Editing a nanobody against a Halanaerobium Se/S carrier-like protein

A loop leucine, hydrophobic between a glutamate and a lysine, is the most distinctive residue of the site considered here. The target is a putative Se/S carrier protein-like domain-containing protein from Halanaerobium, possibly just one domain of it, and the binder is a nanobody. Every structure and binding effect described here is computed, and none is measured.

Target sequence: MKANKEKLILFQSTHHSIKAKNILSNNELKFRTTAVPPVISSDCGSAISTEVELEVLKRLFDKNNILVEAIYSFKKNNGNKEYKKIYNRD

Starting nanobody: EVQLVESGGGLVQPGRSLTLSCAASGFFSSANIYGWYRQAPGKQRELVAAIFRDLIAYADSVKGRFTISRDNAKNSIYLQMNSLRPEDTALYYCAATYLSRTSKTYWGQGTQVTVSS

Numbering runs sequentially along each chain, without an antibody scheme. The starting nanobody, by default the best design so far, has no reliably modelled position on the target.

Candidate 1, Phe52→Leu in CDR2, is computed to be unfavorable. An aromatic ring gives way to a smaller aliphatic group, but neither version docks convincingly, so contacts cannot explain the result.

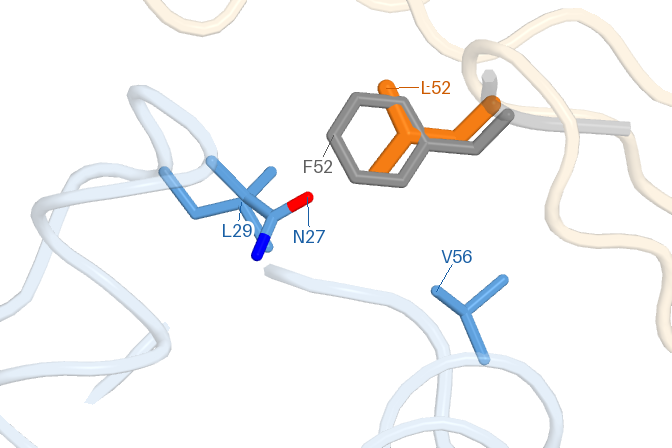
Phe52→Leu, with the old side chain gray, the new one orange, and target Asn27, Leu29 and Val56 blue. Each close-up shows one of several predicted models, with close polar atoms joined by dashes; only those that persist from model to model count as bonds in the text.

Candidate 2 makes Leu99→Arg in CDR3 and is disfavored by the calculation. A positive charge replaces a hydrophobic side chain, and the binding mode stays unresolved.

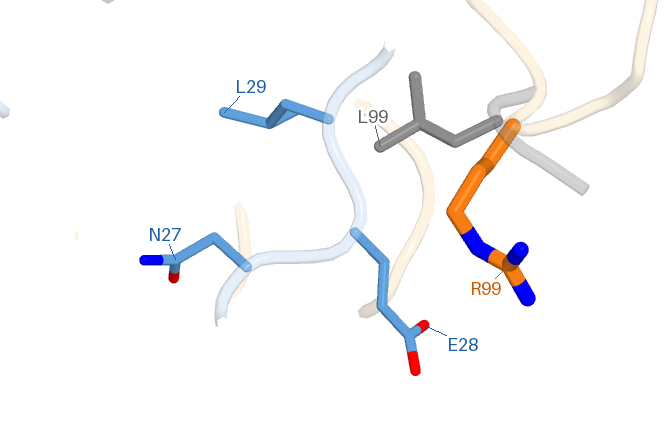
Leu99→Arg with target Asn27, Glu28 and Leu29.

Ser103→Lys, candidate 3, also comes out unfavorable. This long, charged side chain in CDR3 brings no dependable placement.

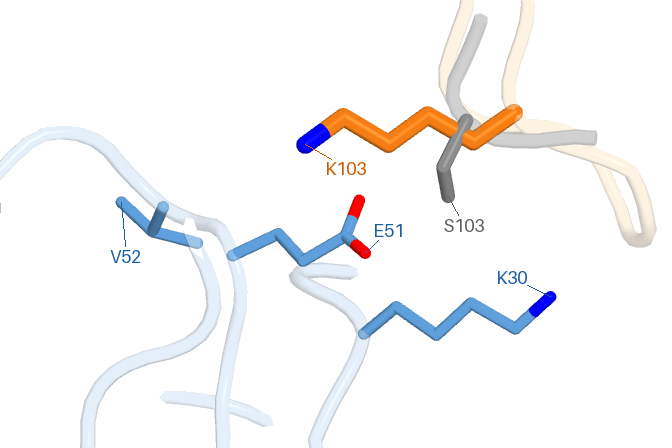
Ser103→Lys with target Lys30, Glu51 and Val52.

Candidate 4 combines Ile33→Val + Phe52→Ser + Ala57→Gln, and the calculation disfavors it. CDR1 loses a little bulk and CDR2 becomes more polar, with no trustworthy interface to interpret.

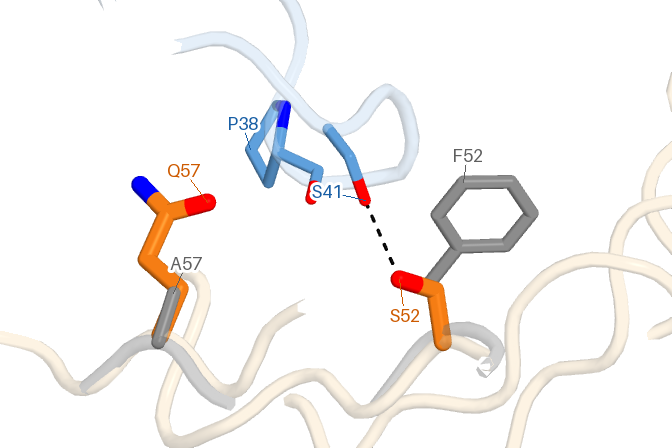
Ala57→Gln and Phe52→Ser with target Pro38 and Ser41, the old binder overlaid on the new pose.

Candidate 5, Arg53→Tyr + Leu55→Asp + Leu99→His, is computed to be unfavorable. CDR2 becomes more negative and CDR3 gains a small polar ring, while the docking remains uncertain.

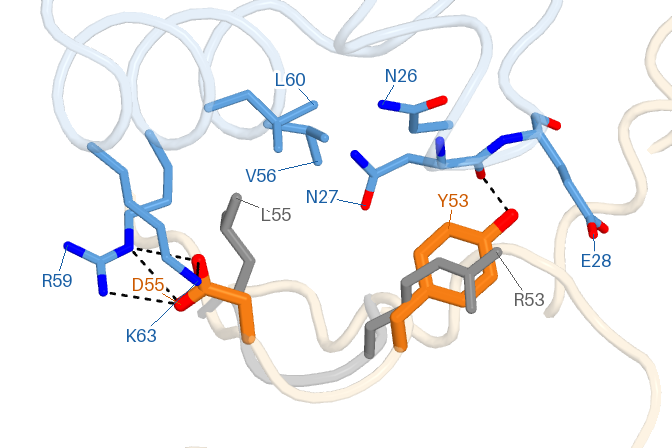
Leu55→Asp and Arg53→Tyr with target residues including Asn27, Arg59, Leu60 and Lys63.

With Ala50→Trp, candidate 6 is disfavored as well. The much larger side chain in CDR2 does not settle the nanobody on any site.

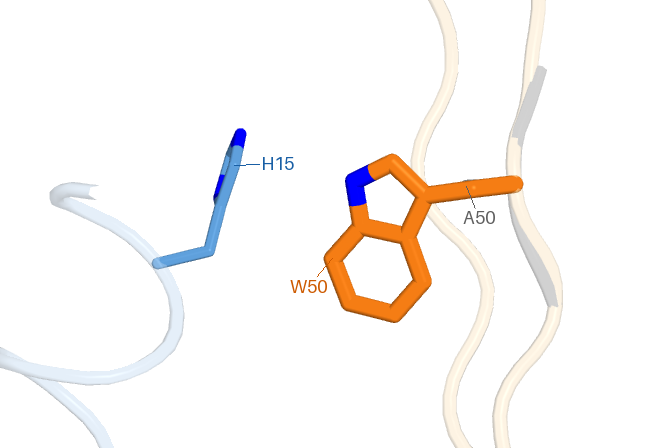
Ala50→Trp with target His15, the old binder overlaid on the new pose.

Candidate 7 pairs Leu55→Trp + Ser103→Lys, and the computed effect is unfavorable. The modelled complex is too doubtful to offer a reason.

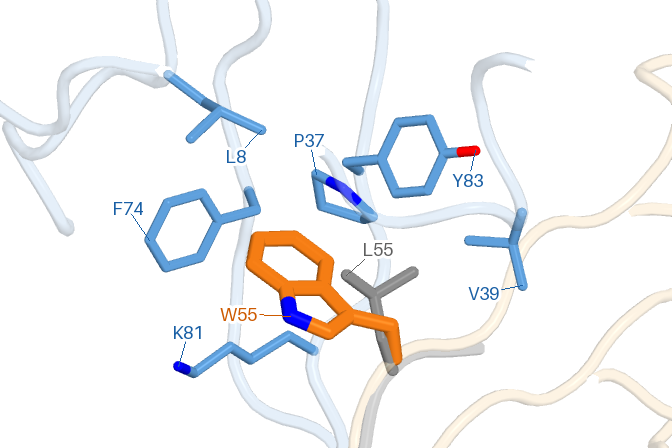
Leu55→Trp with target residues including Pro37, Val39, Phe74 and Tyr83, the old binder overlaid on the new pose.

Candidate 8, Ala57→Gln alone, is disfavored by the calculation. This CDR2 edit likewise yields no reliable contacts, and the starting sequence remains the best design so far.

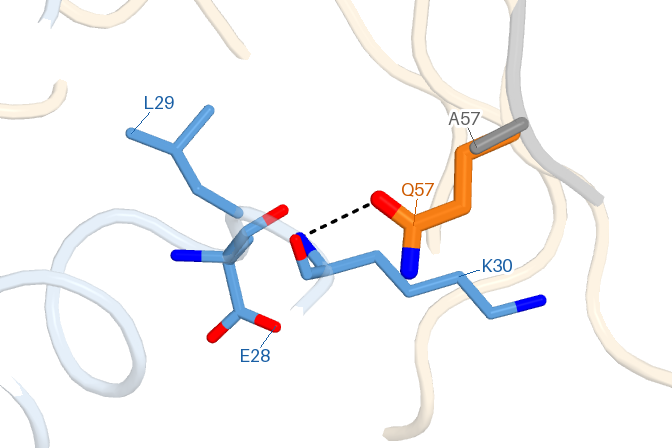
Ala57→Gln with target Glu28, Leu29 and Lys30, the old binder overlaid on the new pose.

Candidate 9, Leu99→Tyr, is computed to be favorable and is carried forward. The nanobody now takes a defined position, with its Tyr99 resting against target loop residues Leu29, Lys30 and Val52. A broad ring plausibly covers the two hydrophobic side chains and the lysine's aliphatic stem better than leucine does. The flexible, charged arginine of candidate 2 suggests that extra size alone is not enough.

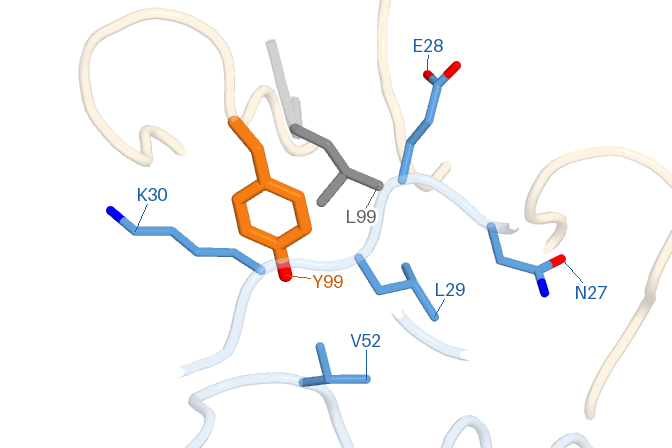
Leu99→Tyr with target Asn27, Glu28, Leu29, Lys30 and Val52.

Candidate 10 adds Leu55→Val + Arg101→Val, which the calculation disfavors. Binder Leu55 lies against target Lys63, whereas the shorter valine meets target Arg59 instead. Neither residue at CDR3 position 101 holds a lasting contact. Lost reach along the target helix may be the cost, although the two edits are not tested separately.

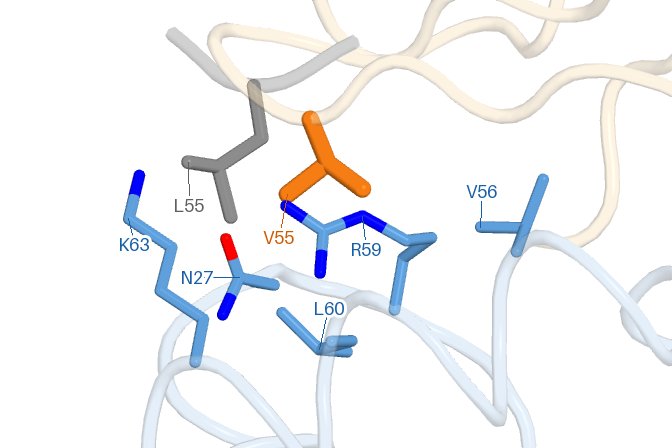
Leu55→Val with target Asn27, Val56, Arg59, Leu60 and Lys63.

Candidate 11, Ile56→Pro + Arg101→Val + Ser103→Thr, is favored by the calculation and becomes the best design so far. Binder Pro56 keeps the backbone hydrogen bond that isoleucine makes to target Arg59, and may stiffen CDR2. Binder Val101 hydrogen-bonds through its backbone to target Lys30, where the arginine has no steady partner. At binder position 103, serine's hydrogen bond to target Lys30 gives way to one from threonine to target Glu51, along with packing against target Asn4.

Other contacts shift too. Binder Tyr99 trades packing on target Lys30 for Glu51, and gains hydrogen bonds to target Asn4 and the backbone of target Glu53. Binder Arg53 and Leu55 lose their packing against target Asn27 and Lys63, respectively. The richer hydrogen bonding around CDR3 may explain the gain, but no single edit can take the credit, and Val101 also appears in the disfavored candidate 10.

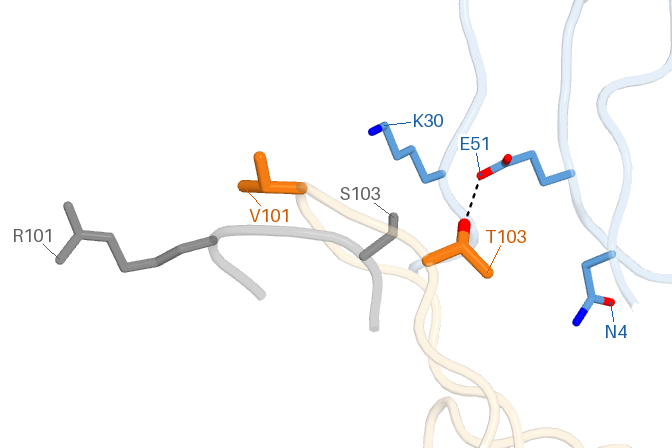
Ser103→Thr and Arg101→Val with target Asn4, Lys30 and Glu51.

Candidate 12 makes Ile33→Val + Phe52→Leu and is computed to be favorable, so both edits are kept. Binder Ile33 sits against target Val56, while valine only grazes that residue and target Leu29. Binder Leu52 retains phenylalanine's contact with target Asn27 and exchanges target Leu29 for Leu60. Binder Leu55 regains target Lys63, and binder Tyr99 forms a main-chain hydrogen bond with the backbone of target Lys30. The smaller side chains may let the surfaces seat more closely. Since Phe52→Leu is disfavored in candidate 1, its effect here may depend on Val33 or the earlier edits, or Val33 may supply the gain.

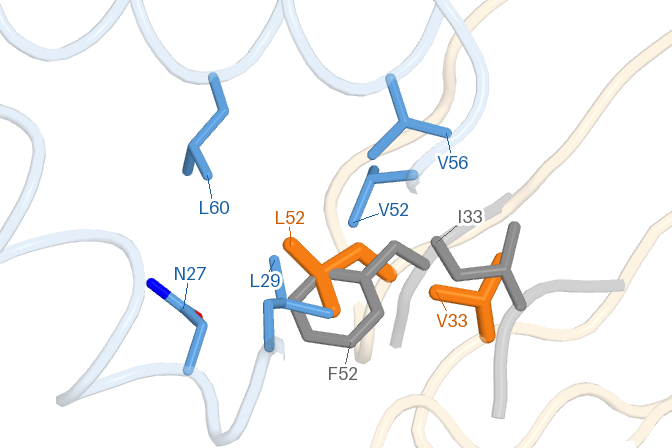
Phe52→Leu and Ile33→Val with target Asn27, Leu29, Val52, Val56 and Leu60.

Candidate 13, Pro56→Ile + Tyr99→Leu + Thr102→Val, is strongly disfavored by the calculation. Before these edits, binder Pro56 bonds to target Arg59, binder Tyr99 lies across target Leu29, Glu51 and Val52, and binder Thr102 just brushes target Lys30. Afterward the nanobody has no credible placement. Removal of the tyrosine is a likely contributor, though three simultaneous edits leave the cause open.

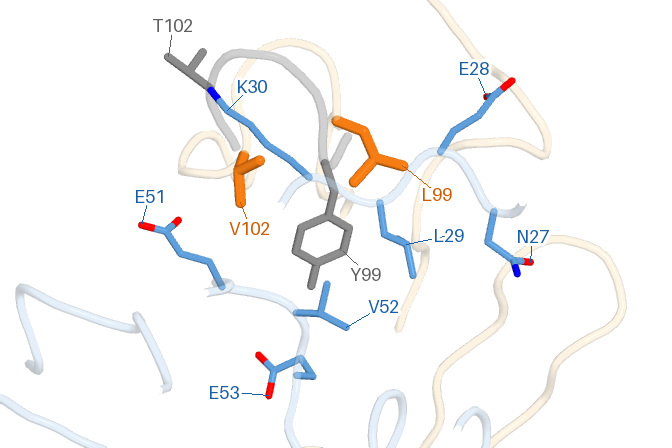
Tyr99→Leu and Thr102→Val with target Asn27 to Lys30 and Glu51 to Glu53.

Ala59→His in CDR2, candidate 14, is computed to be roughly neutral and is not kept. Both side chains make only glancing contact with target Glu55, which suggests a position at the rim with room to spare.

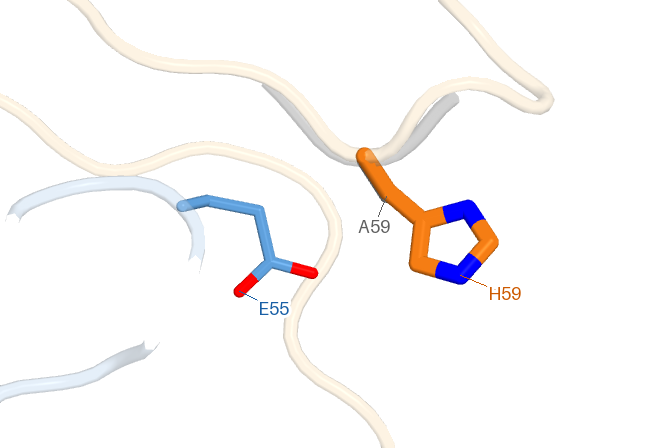
Ala59→His with target Glu55.

Candidate 15 makes Tyr99→Leu alone, and the computed effect is unfavorable. Leucine preserves the packing on target Leu29 and Glu51 and the backbone pairing with target Lys30. It loses target Val52 and, having no hydroxyl, the hydrogen bond to the target Glu53 backbone. Binder Asn32 now meets target Leu29, and binder Asp60 comes near target Glu55, a potentially repulsive pair. The lost tyrosine contacts probably account for much of the decline. The complex stays defined, so this edit alone does not explain the loss of placement in candidate 13.

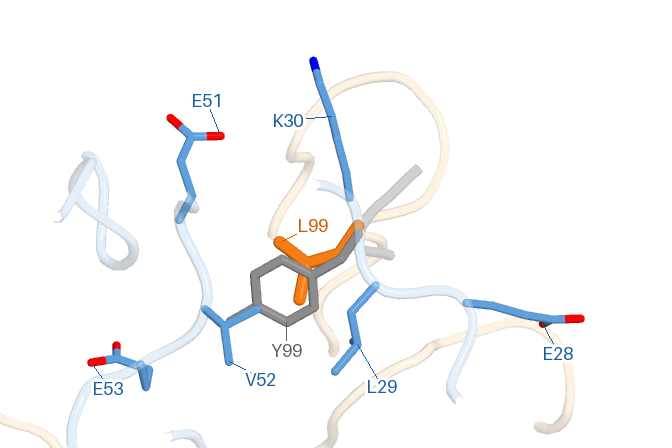
Tyr99→Leu with target Glu28 to Lys30 and Glu51 to Glu53.

Candidate 16, Tyr99→Val, is computed to be strongly unfavorable. Valine touches target Leu29 and Lys30 and keeps the backbone pairing, but gives up target Glu51, Val52 and Glu53. Binder Arg53 loses its hydrogen bond to target Asn27, and binder Asp60 again approaches target Glu55. New packing by binder Asn32 on target Leu29 and binder Thr103 on target Glu51 does not appear to compensate. The order of tyrosine, then leucine, then valine suggests that this position needs to span both target loops.

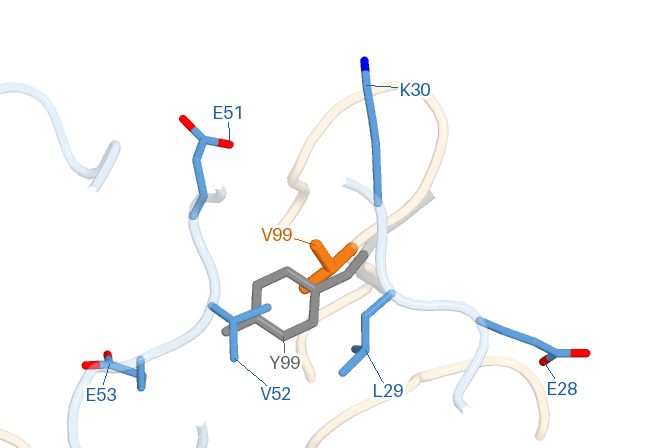
Tyr99→Val with target Glu28 to Lys30 and Glu51 to Glu53.

The best design overall is candidate 12, which the calculation favors by a large margin over the start and models with a confident interface. It carries Ile33→Val + Phe52→Leu + Ile56→Pro + Leu99→Tyr + Arg101→Val + Ser103→Thr.

Final nanobody: EVQLVESGGGLVQPGRSLTLSCAASGFFSSANVYGWYRQAPGKQRELVAAILRDLPAYADSVKGRFTISRDNAKNSIYLQMNSLRPEDTALYYCAATYYSVTTKTYWGQGTQVTVSS

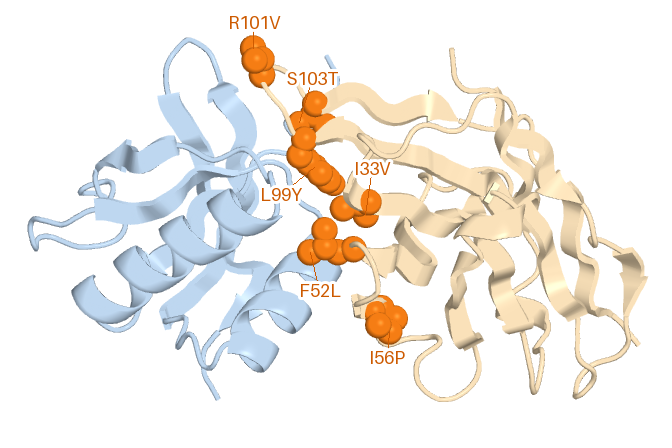
The whole final complex, with the target pale blue, the binder pale orange, and side chains that differ from the start as orange spheres.

Against this target, the predictions most clearly favor tyrosine at binder position 99. It covers target Leu29, Glu51 and Val52 while hydrogen-bonding to the backbones of target Lys30 and Glu53. Nearby, the favored design uses the backbone of Val101 to bond with target Lys30, and the small hydroxyl-bearing Thr103 to bond with target Glu51.

In CDR2, the predictions favor leucine at 52 against target Asn27 and Leu60, leucine at 55 along target Arg59, Leu60 and Lys63, and proline at 56 with its backbone toward target Arg59. These preferences, like those for binder Val33, Val101 and Thr103, rest on grouped edits. Unchanged residues complete the modelled interface: binder Arg53 bonds to target Asn27, and the small binder Ala57 fits against target Glu55, Val56 and Arg59. Framework Tyr37 bonds to target Glu53, and framework Leu47 lies against target Glu53 and Glu55. Binder Lys63 remains near target Lys58, a like-charge pairing that no candidate tests.

The predictions argue against shorter aliphatic side chains at binder position 99 and, more tentatively, against arginine there or a shortened side chain at 55. They favor a hydrogen-bonding aromatic residue across the target's loops, with moderately sized aliphatic residues against its helices.